Designing a minibinder against a DUF4252 domain protein

The target is a DUF4252 domain-containing protein from Bacteroidaceae: MKRMYILGALLWLCSFVTYAQENLFDRFSEMEGVTSVYVSKAMFSMMSDIKVDGLQLEGIGQKLESLQVLNSEKASVIQKLREAVTGFTPKHGYESLVRVRDDGEKVDILLKKHSNSINEFVVLADEPKEFTLIVITGRMSLQDIQDIIGEKKHK

The starting binder has 77 residues in three helices: MRRRRRRRRRRLSRFRRILKIIAFILIIIIAIFKANGTGNDRIQRRLARIFRRIADRFEDDEIFEIADEFFERFFGN

This is the structural model for those sequences.
């Protein structure tokens, strides 16, 4: 009797927290006119055993948490996405690495760091007929980046 | 003899750091799609356009060569 009340209360609290913190991908991933891709932490954990042609990905899967992609070519959805992606600012800890503005096209690459770790990479591509948002989350170091890119450290 | 048009506004070490971060993002995205077997041609073509646009912005063959090599190798663009 009392144990069931404790378990029920914990489940109720978890639901309450989840309800209060809905994100962009939960809002848009099921929407008509949206193409979405989600790769979970569990999938990244399995990547530690996966080699992709010419790439050494051992260990990096332990440092990745999620990949989320939202893409739309539907004008009404694009407008909603534009209004929803206002949180990628310096106030929220995002640093712009790349900013492209050309003929009505906008491409931004941003990162968010915590201490000596890169927690997010964001690619935001906004054009009149297509909108793409890519978010990679994790705990990456500059050394992790160099290990992937500079793996050709041979004589 | 510096070529004024190609290198005047850039510091080599800062430029190479940004390039490595861009290449890292590209490699992770490609690896994830290849590992998951996702054959979403729309997303793949969109990625190619996005990174080609980035390479054009820098007016630098180095970024373009890295992006083009990886996209041709993995997406057959």
């Amino acid at each position: 009797m009392k144990r069931m009340y404790i378990l029920g209360a914990l489940l109720w609290l978890c639901s309450f927290v989840t309800y209060a913190q809905e994100n962009l991908f939960d809002r848009f991933s099921e929407m008509e006119g949206v193409t979405s891709v989600y790769v979970s932490k569990a999938m990244f954990s399995m990547m530690s055993d996966i080699k992709v042609d010419g790439l050494q990905l051992e260990g990096i899967g332990q440092k990745l948490e999620s990949l989320q992609v939202l893409n739309s070519e539907k004008a009404s959805v694009i407008q909603k996405l534009r209004e929803a992606v206002t949180g990628f600012t310096p106030k929220h800890g995002y640093e712009s690495l790349v900013r492209v503005r050309d003929d009505g096209e906008k491409v931004d690459i941003l990162l968010k760091k915590h201490s000596n770790s890169i927690n997010e990479f964001v690619v935001l591509a906004d054009e009149p007929k297509e909108f793409t948002l890519i978010v990679i989350t994790g705990r990456m170091s500059l050394q992790d980046i160099q290990d992937i890119i500079g793996e050709k450290k041979h004589k | 003899m510096r070529r004024r048009r190609r290198r005047r506004r850039r510091r080599l070490s800062r430029f190479r750091r940004i390039l490595k971060i861009i290449a890292f993002i590209l490699i992770i995205i490609i690896a994830i799609f290849k590992a998951n077997g996702t054959g979403n041609d729309r997303i793949q073509r969109r990625l190619a356009r996005i990174f080609r646009r980035i390479a054009d912005r820098f007016e630098d063959d180095e970024i373009f060569e890295i992006a083009d090599e990886f996209f041709e190798r993995f997406f057959g663009n």

The binder's first helix lies along a hydrophobic surface that includes target F44, L97, F121, I134 and I145. Its second crosses the target's strands near the acidic E105, E127 and E130, and its third reaches target D53 and L55. All complexes here are modeled, so every binding outcome is a prediction rather than a measurement. Each mutant is compared with the working design, the best binder so far.

What happens with F24Y and I25V? Binder F24 sits among target I60, F121, M140, I145, I148 and I149, and I25 touches F121. Predicted affinity decreases, and no reliable complex emerges. A hydroxyl may be unwelcome in so oily a pocket, or valine may be too short.

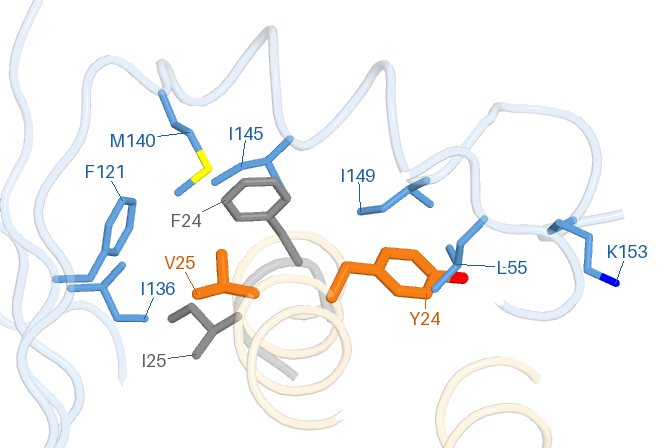
F24Y and I25V near target F121, M140, I145 and I149, with old side chains gray, new ones orange and target residues blue. Each close-up shows one of several predicted models, with close polar atoms joined by dashes; the text counts only contacts that most of the models share.

How about I27Y with A31S? Binder I27 rests against target L55 and I148, while A31 grazes V52 and L57. Predicted affinity decreases here too. The mutant's placement is uncertain, so we can only suspect that added bulk or polarity disturbs this hydrophobic edge.

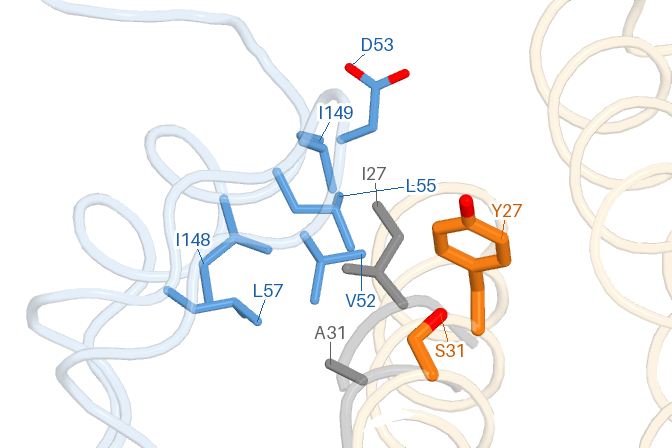
I27Y and A31S beside target V52, L55, L57 and I148.

What do I21F, R42T and I43T do together? Binder I21 touches target L97 and F121, R42 hydrogen-bonds to T35, and I43 meets T35, V69 and N71. The result is a decrease in predicted affinity. With both helices altered and no dependable binding arrangement, we cannot single out a cause.

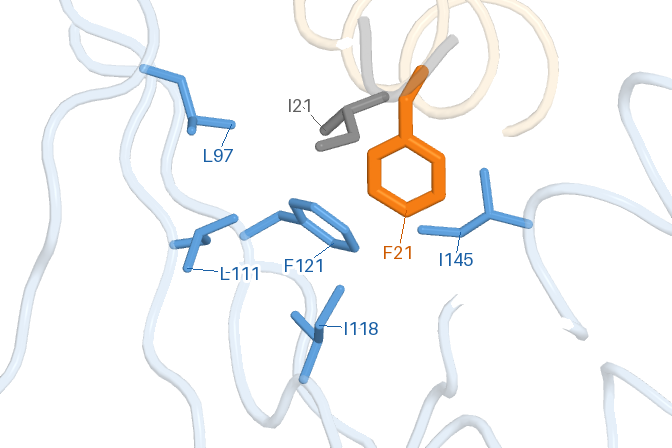
I21F with target L97, F121 and I145.

Where do R2A, I18N and I22G take us? Binder R2 has no lasting contact, I18 brushes target L97 and V98, and I22 lies against V98 and I109. Predicted affinity increases, making this the working design. N18 hydrogen-bonds to the backbone of target L97, while G22 makes only faint contact. Binder R17, L19 and I21 gain contacts with target Q146, V98 and L142, respectively. Perhaps the new bond and the loss of bulk let the helix settle differently.

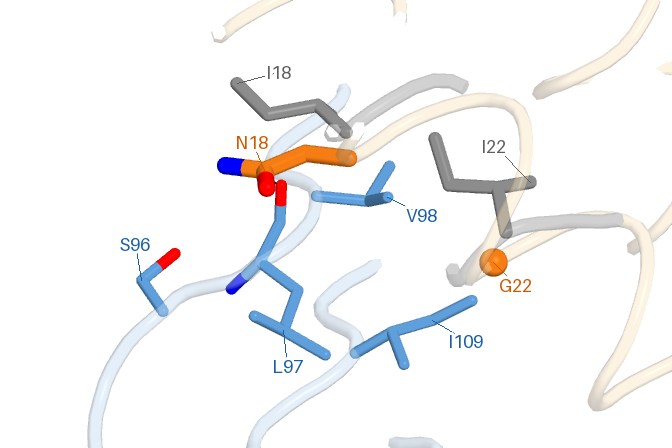
I18N and I22G beside target S96, L97, V98 and I109.

What follows from R17Y, I25L, I28L and I32V? Binder R17 touches target Q146, I25 touches F121, I28 touches L57, and I32 meets F44, L64 and L67. Predicted affinity is about unchanged, so we keep the working design. Y17 and L25 retain the same partners, L28 turns to target M140, and V32 meets V39, F44, M47 and L67. The interface may simply be trading similar hydrophobic contacts.

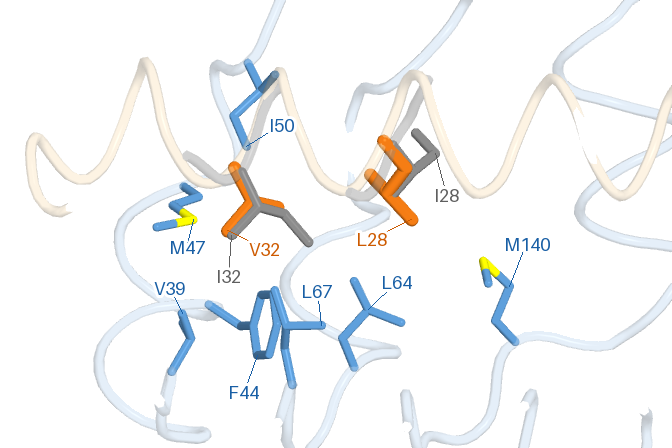
I32V and I28L among target V39, F44, M47, L67 and M140.

What would you expect of A31K, I43V and R57D? Binder A31 skims target I50 and V52, I43 contacts T35 and V69, and R57 leans on V100. Predicted affinity decreases. K31 reaches target V52 and V43 keeps its partners, but D57 puts a negative charge near target D102. Repulsion is a plausible contributor.

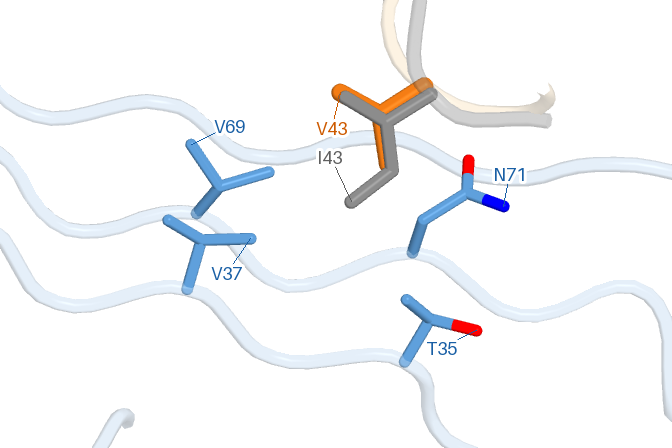
I43V beside target T35, V37, V69 and N71.

And K20Q with R46K? Binder K20 touches target I149. R46 forms salt bridges with target E127 and E130 and hydrogen bonds with T132 and the backbone of A125 and E130. Predicted affinity holds about level, and the working design stays. Q20 still touches I149, and K46 keeps the salt bridges without those hydrogen bonds. They may matter little, or binder R42 may compensate through new bonds to target N71 and E130.

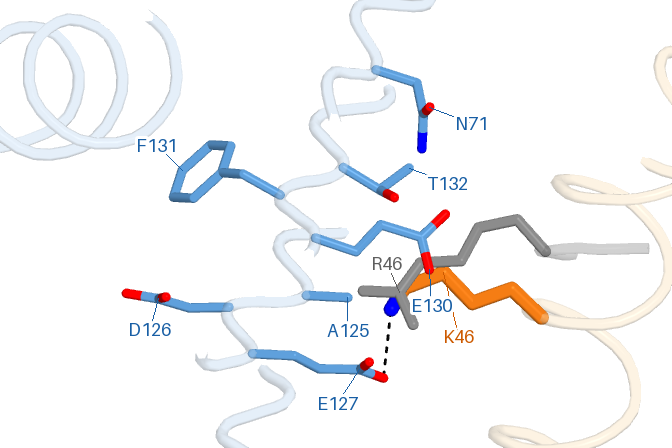
R46K near target A125, E127, E130 and T132.

How do K20H and I54V fare? Binder K20 lies on target I149, and I54 on V98, V107 and I109. Predicted affinity increases, and both swaps carry forward. Yet H20 and V54 only graze the target. Elsewhere, binder I27, I43 and R53 gain contacts with target L55, N71 and V100, while other contacts vanish. The contacts offer no clear explanation for the gain.

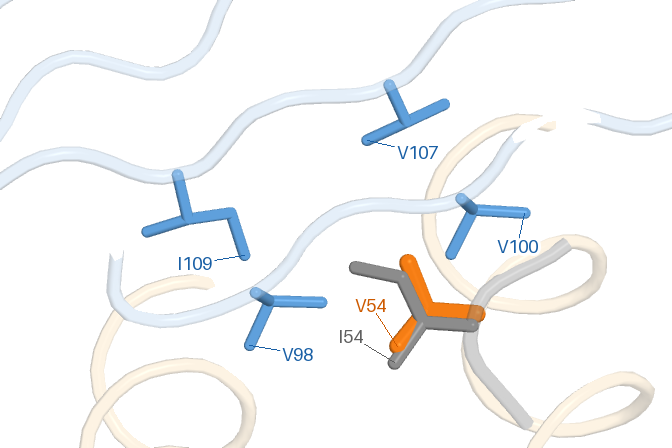
I54V beside target V98, V100, V107 and I109.

What comes of pairing I28L with I66K? Binder I28 touches target L57, and I66, on the third helix, touches G54, L55 and K152. We get an increase in predicted affinity and a new working design. L28 now meets target M140, and K66 has no steady partner. Leucine may fit better, but it also appeared in an earlier mutant that made no difference, so lysine's preference for solvent could matter too.

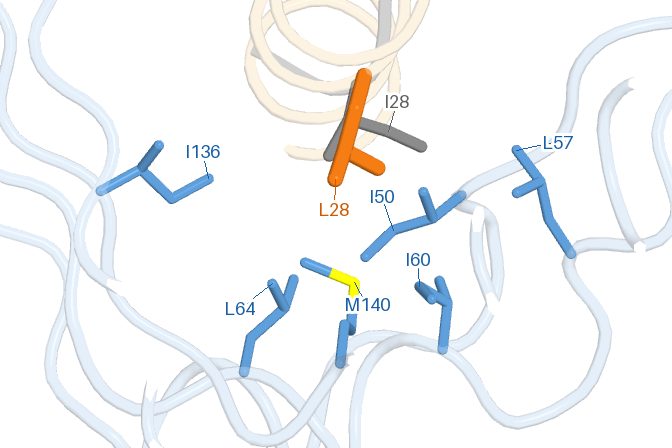
I28L among target L57, I60, L64 and M140.

What about F24H, I25L, R53E and F74N? Binder F24 now nestles among target L55, L57, I145, I148 and I149. I25 touches target F121, R53 forms a salt bridge with E105, and F74 brushes K51. Predicted affinity decreases sharply. H24 hydrogen-bonds to the backbone of target Q146 but leaves L55, L57 and I148, while E53 faces the like charges of D102 and E105. L25 adds target I145, and N74 makes little contact. Lost hydrophobic packing and repulsion are both likely costs.

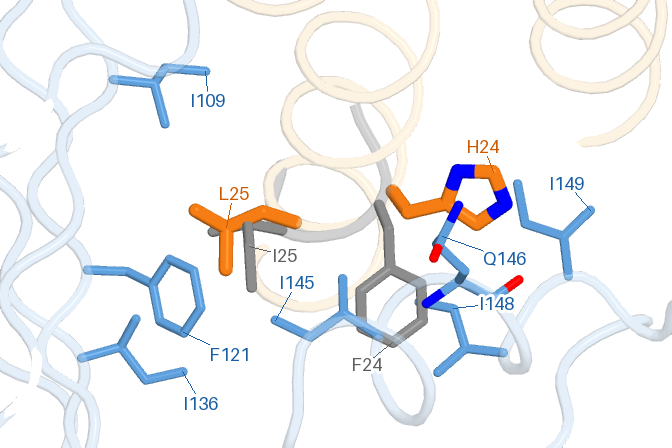
F24H and I25L near target F121, I145, Q146 and I149.

Where do N18I and I32V lead? Binder N18 rests on target L97, and I32 on F44 and L64. There is a large decrease in predicted affinity, and the complex cannot be modeled with confidence. V32 was tolerated earlier, which casts suspicion on losing the asparagine, though the surrounding sequence has changed since.

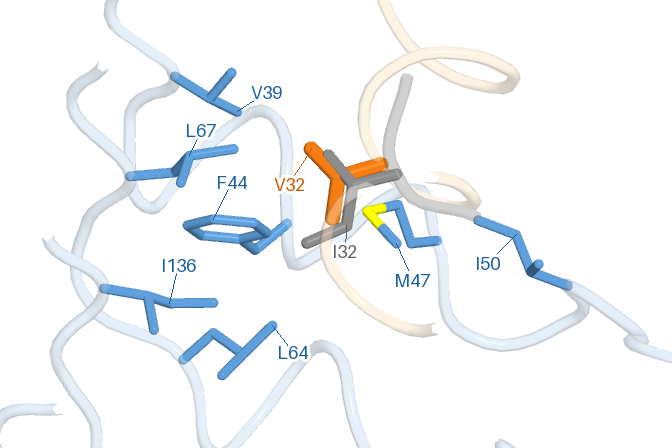
I32V among target F44, M47, L64 and L67.

What is the effect of L26E and R73K? Binder L26 contacts target I109 and V123, and R73 forms a salt bridge with D53. Predicted affinity decreases steeply. Neither new residue holds a steady contact. Glutamate is a poor match for two hydrophobic partners, so losing the leucine is the likelier cause.

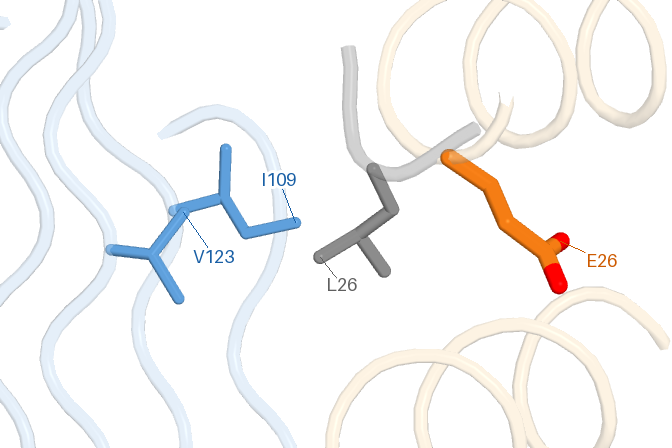
L26E beside target I109 and V123.

How does the binder respond to L19I, L28Y and F33L? Binder L19 skims target L97 and V98, L28 touches M140, and F33 covers V37, L67 and V69. Predicted affinity decreases by a wide margin. I19 and L33 keep the same partners, whereas Y28 leaves M140 for target L57, I60, L64 and I136. Touching more residues need not mean fitting better, and the ring may crowd this pocket.

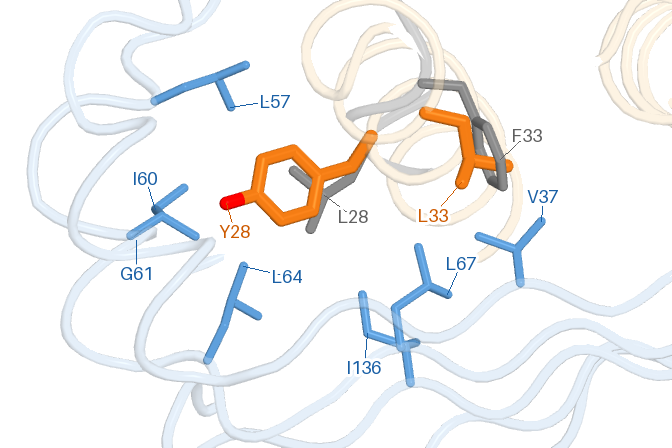
L28Y and F33L among target V37, L57, I60, L64 and L67.

What if we make A31D, A35D and R53Q? Binder A31 grazes target I50, K51 and V52, A35 touches D49 and I50, and R53 pairs with E105. Predicted affinity scarcely moves, so the working design stands. D31 meets target K51, D35 loses steady contact, and Q53 hydrogen-bonds to E105 while touching V107. A neutral hydrogen-bond donor can apparently stand in for the salt bridge.

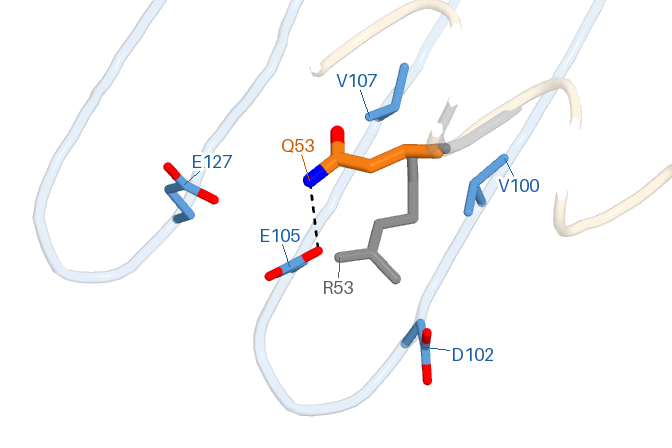
R53Q near target D102, E105 and V107.

What do R17Q, L26V, L28F and R57Y bring? Binder R17 touches target Q146, L26 touches I109 and V123, L28 touches M140, and R57 touches V100. The decrease in predicted affinity is large. Q17 loses its contact, V26 hardly reaches its partners, and Y57 stays on target V100. F28 shifts to target L57, I60 and L64, much as tyrosine did. Crowding at 28 and weaker packing at 26 would both fit the earlier mutants.

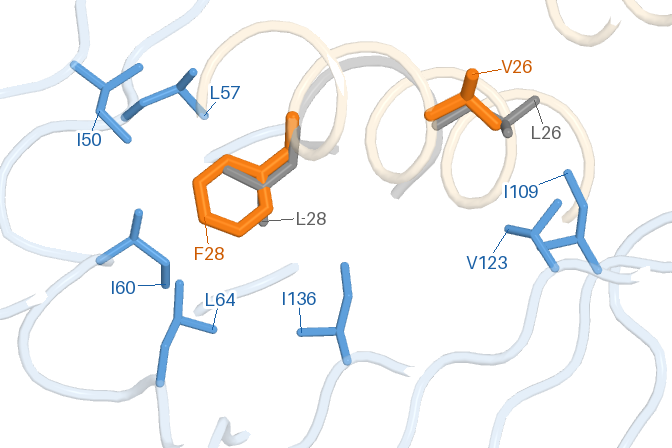
L28F and L26V with target L57, I60, L64, I109 and V123.

How about R14E, R46V, R53K and R73Q? Binder R14 has no lasting contact. R46 forms salt bridges with target E105, E127 and E130 and hydrogen bonds with A125 and T132, while R53 pairs with E105 and R73 with D53. Predicted affinity increases, and we adopt all four swaps. V46 rests on target T132, K53 pairs with both E105 and E127, and binder R42 gains a salt bridge to target E73. E14 stays free and Q73 only brushes D53. Neighboring basic residues may satisfy the acidic patch without R46, though no swap earns the credit alone.

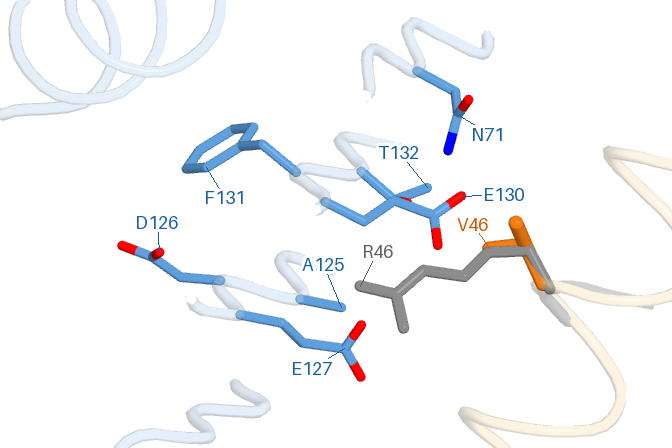
R46V near target A125, E127, E130 and T132.

This mutant is the best overall, with a confidently modeled interface and far higher predicted affinity than the start. It carries R2A, R14E, I18N, K20H, I22G, I28L, R46V, R53K, I54V, I66K and R73Q: MARRRRRRRRRLSEFRRNLHIGAFILILIIAIFKANGTGNDRIQRVLARIFRKVADRFEDDEIFEKADEFFEQFFGN

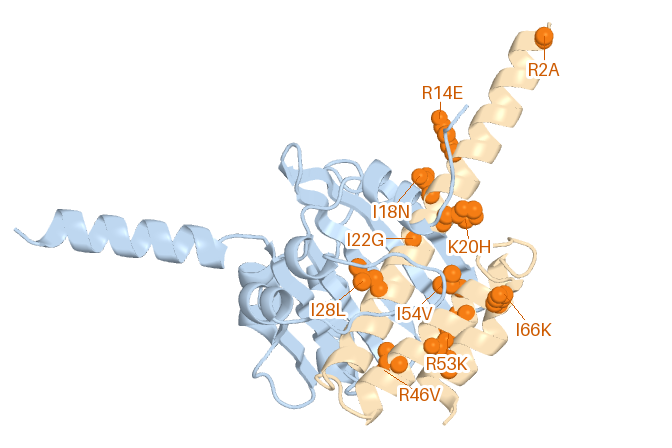
The final complex, with the target pale blue, the binder pale orange and side chains changed from the start as orange spheres.

So what does this target want? The predictions favor a hydrophobic face on the first helix: binder I21 against target L142 and I145, F24 among L55, L57, I148 and I149, I25 on F121, and I29 on I134 and I136. Binder I32 and F33 extend that face to target F44, M47, V37 and L67. Leucine is favored at binder positions 26 and 28, and asparagine at 18 beside target L97.

On the second helix, they favor basic residues at binder 42, 49 and 53, facing target E73, E105, E127 and E130, with hydrophobic V46 and I50 on target T132, V123 and A125. The salt bridges from binder 46 and 73 appear dispensable.

The predictions argue against aromatic rings at binder 28, polar groups at 24, shorter or charged residues at 26, and acids at 53 or 57 near target D102 and E105. Since every mutant combines swaps, these preferences remain inferences, best supported where several mutants agree.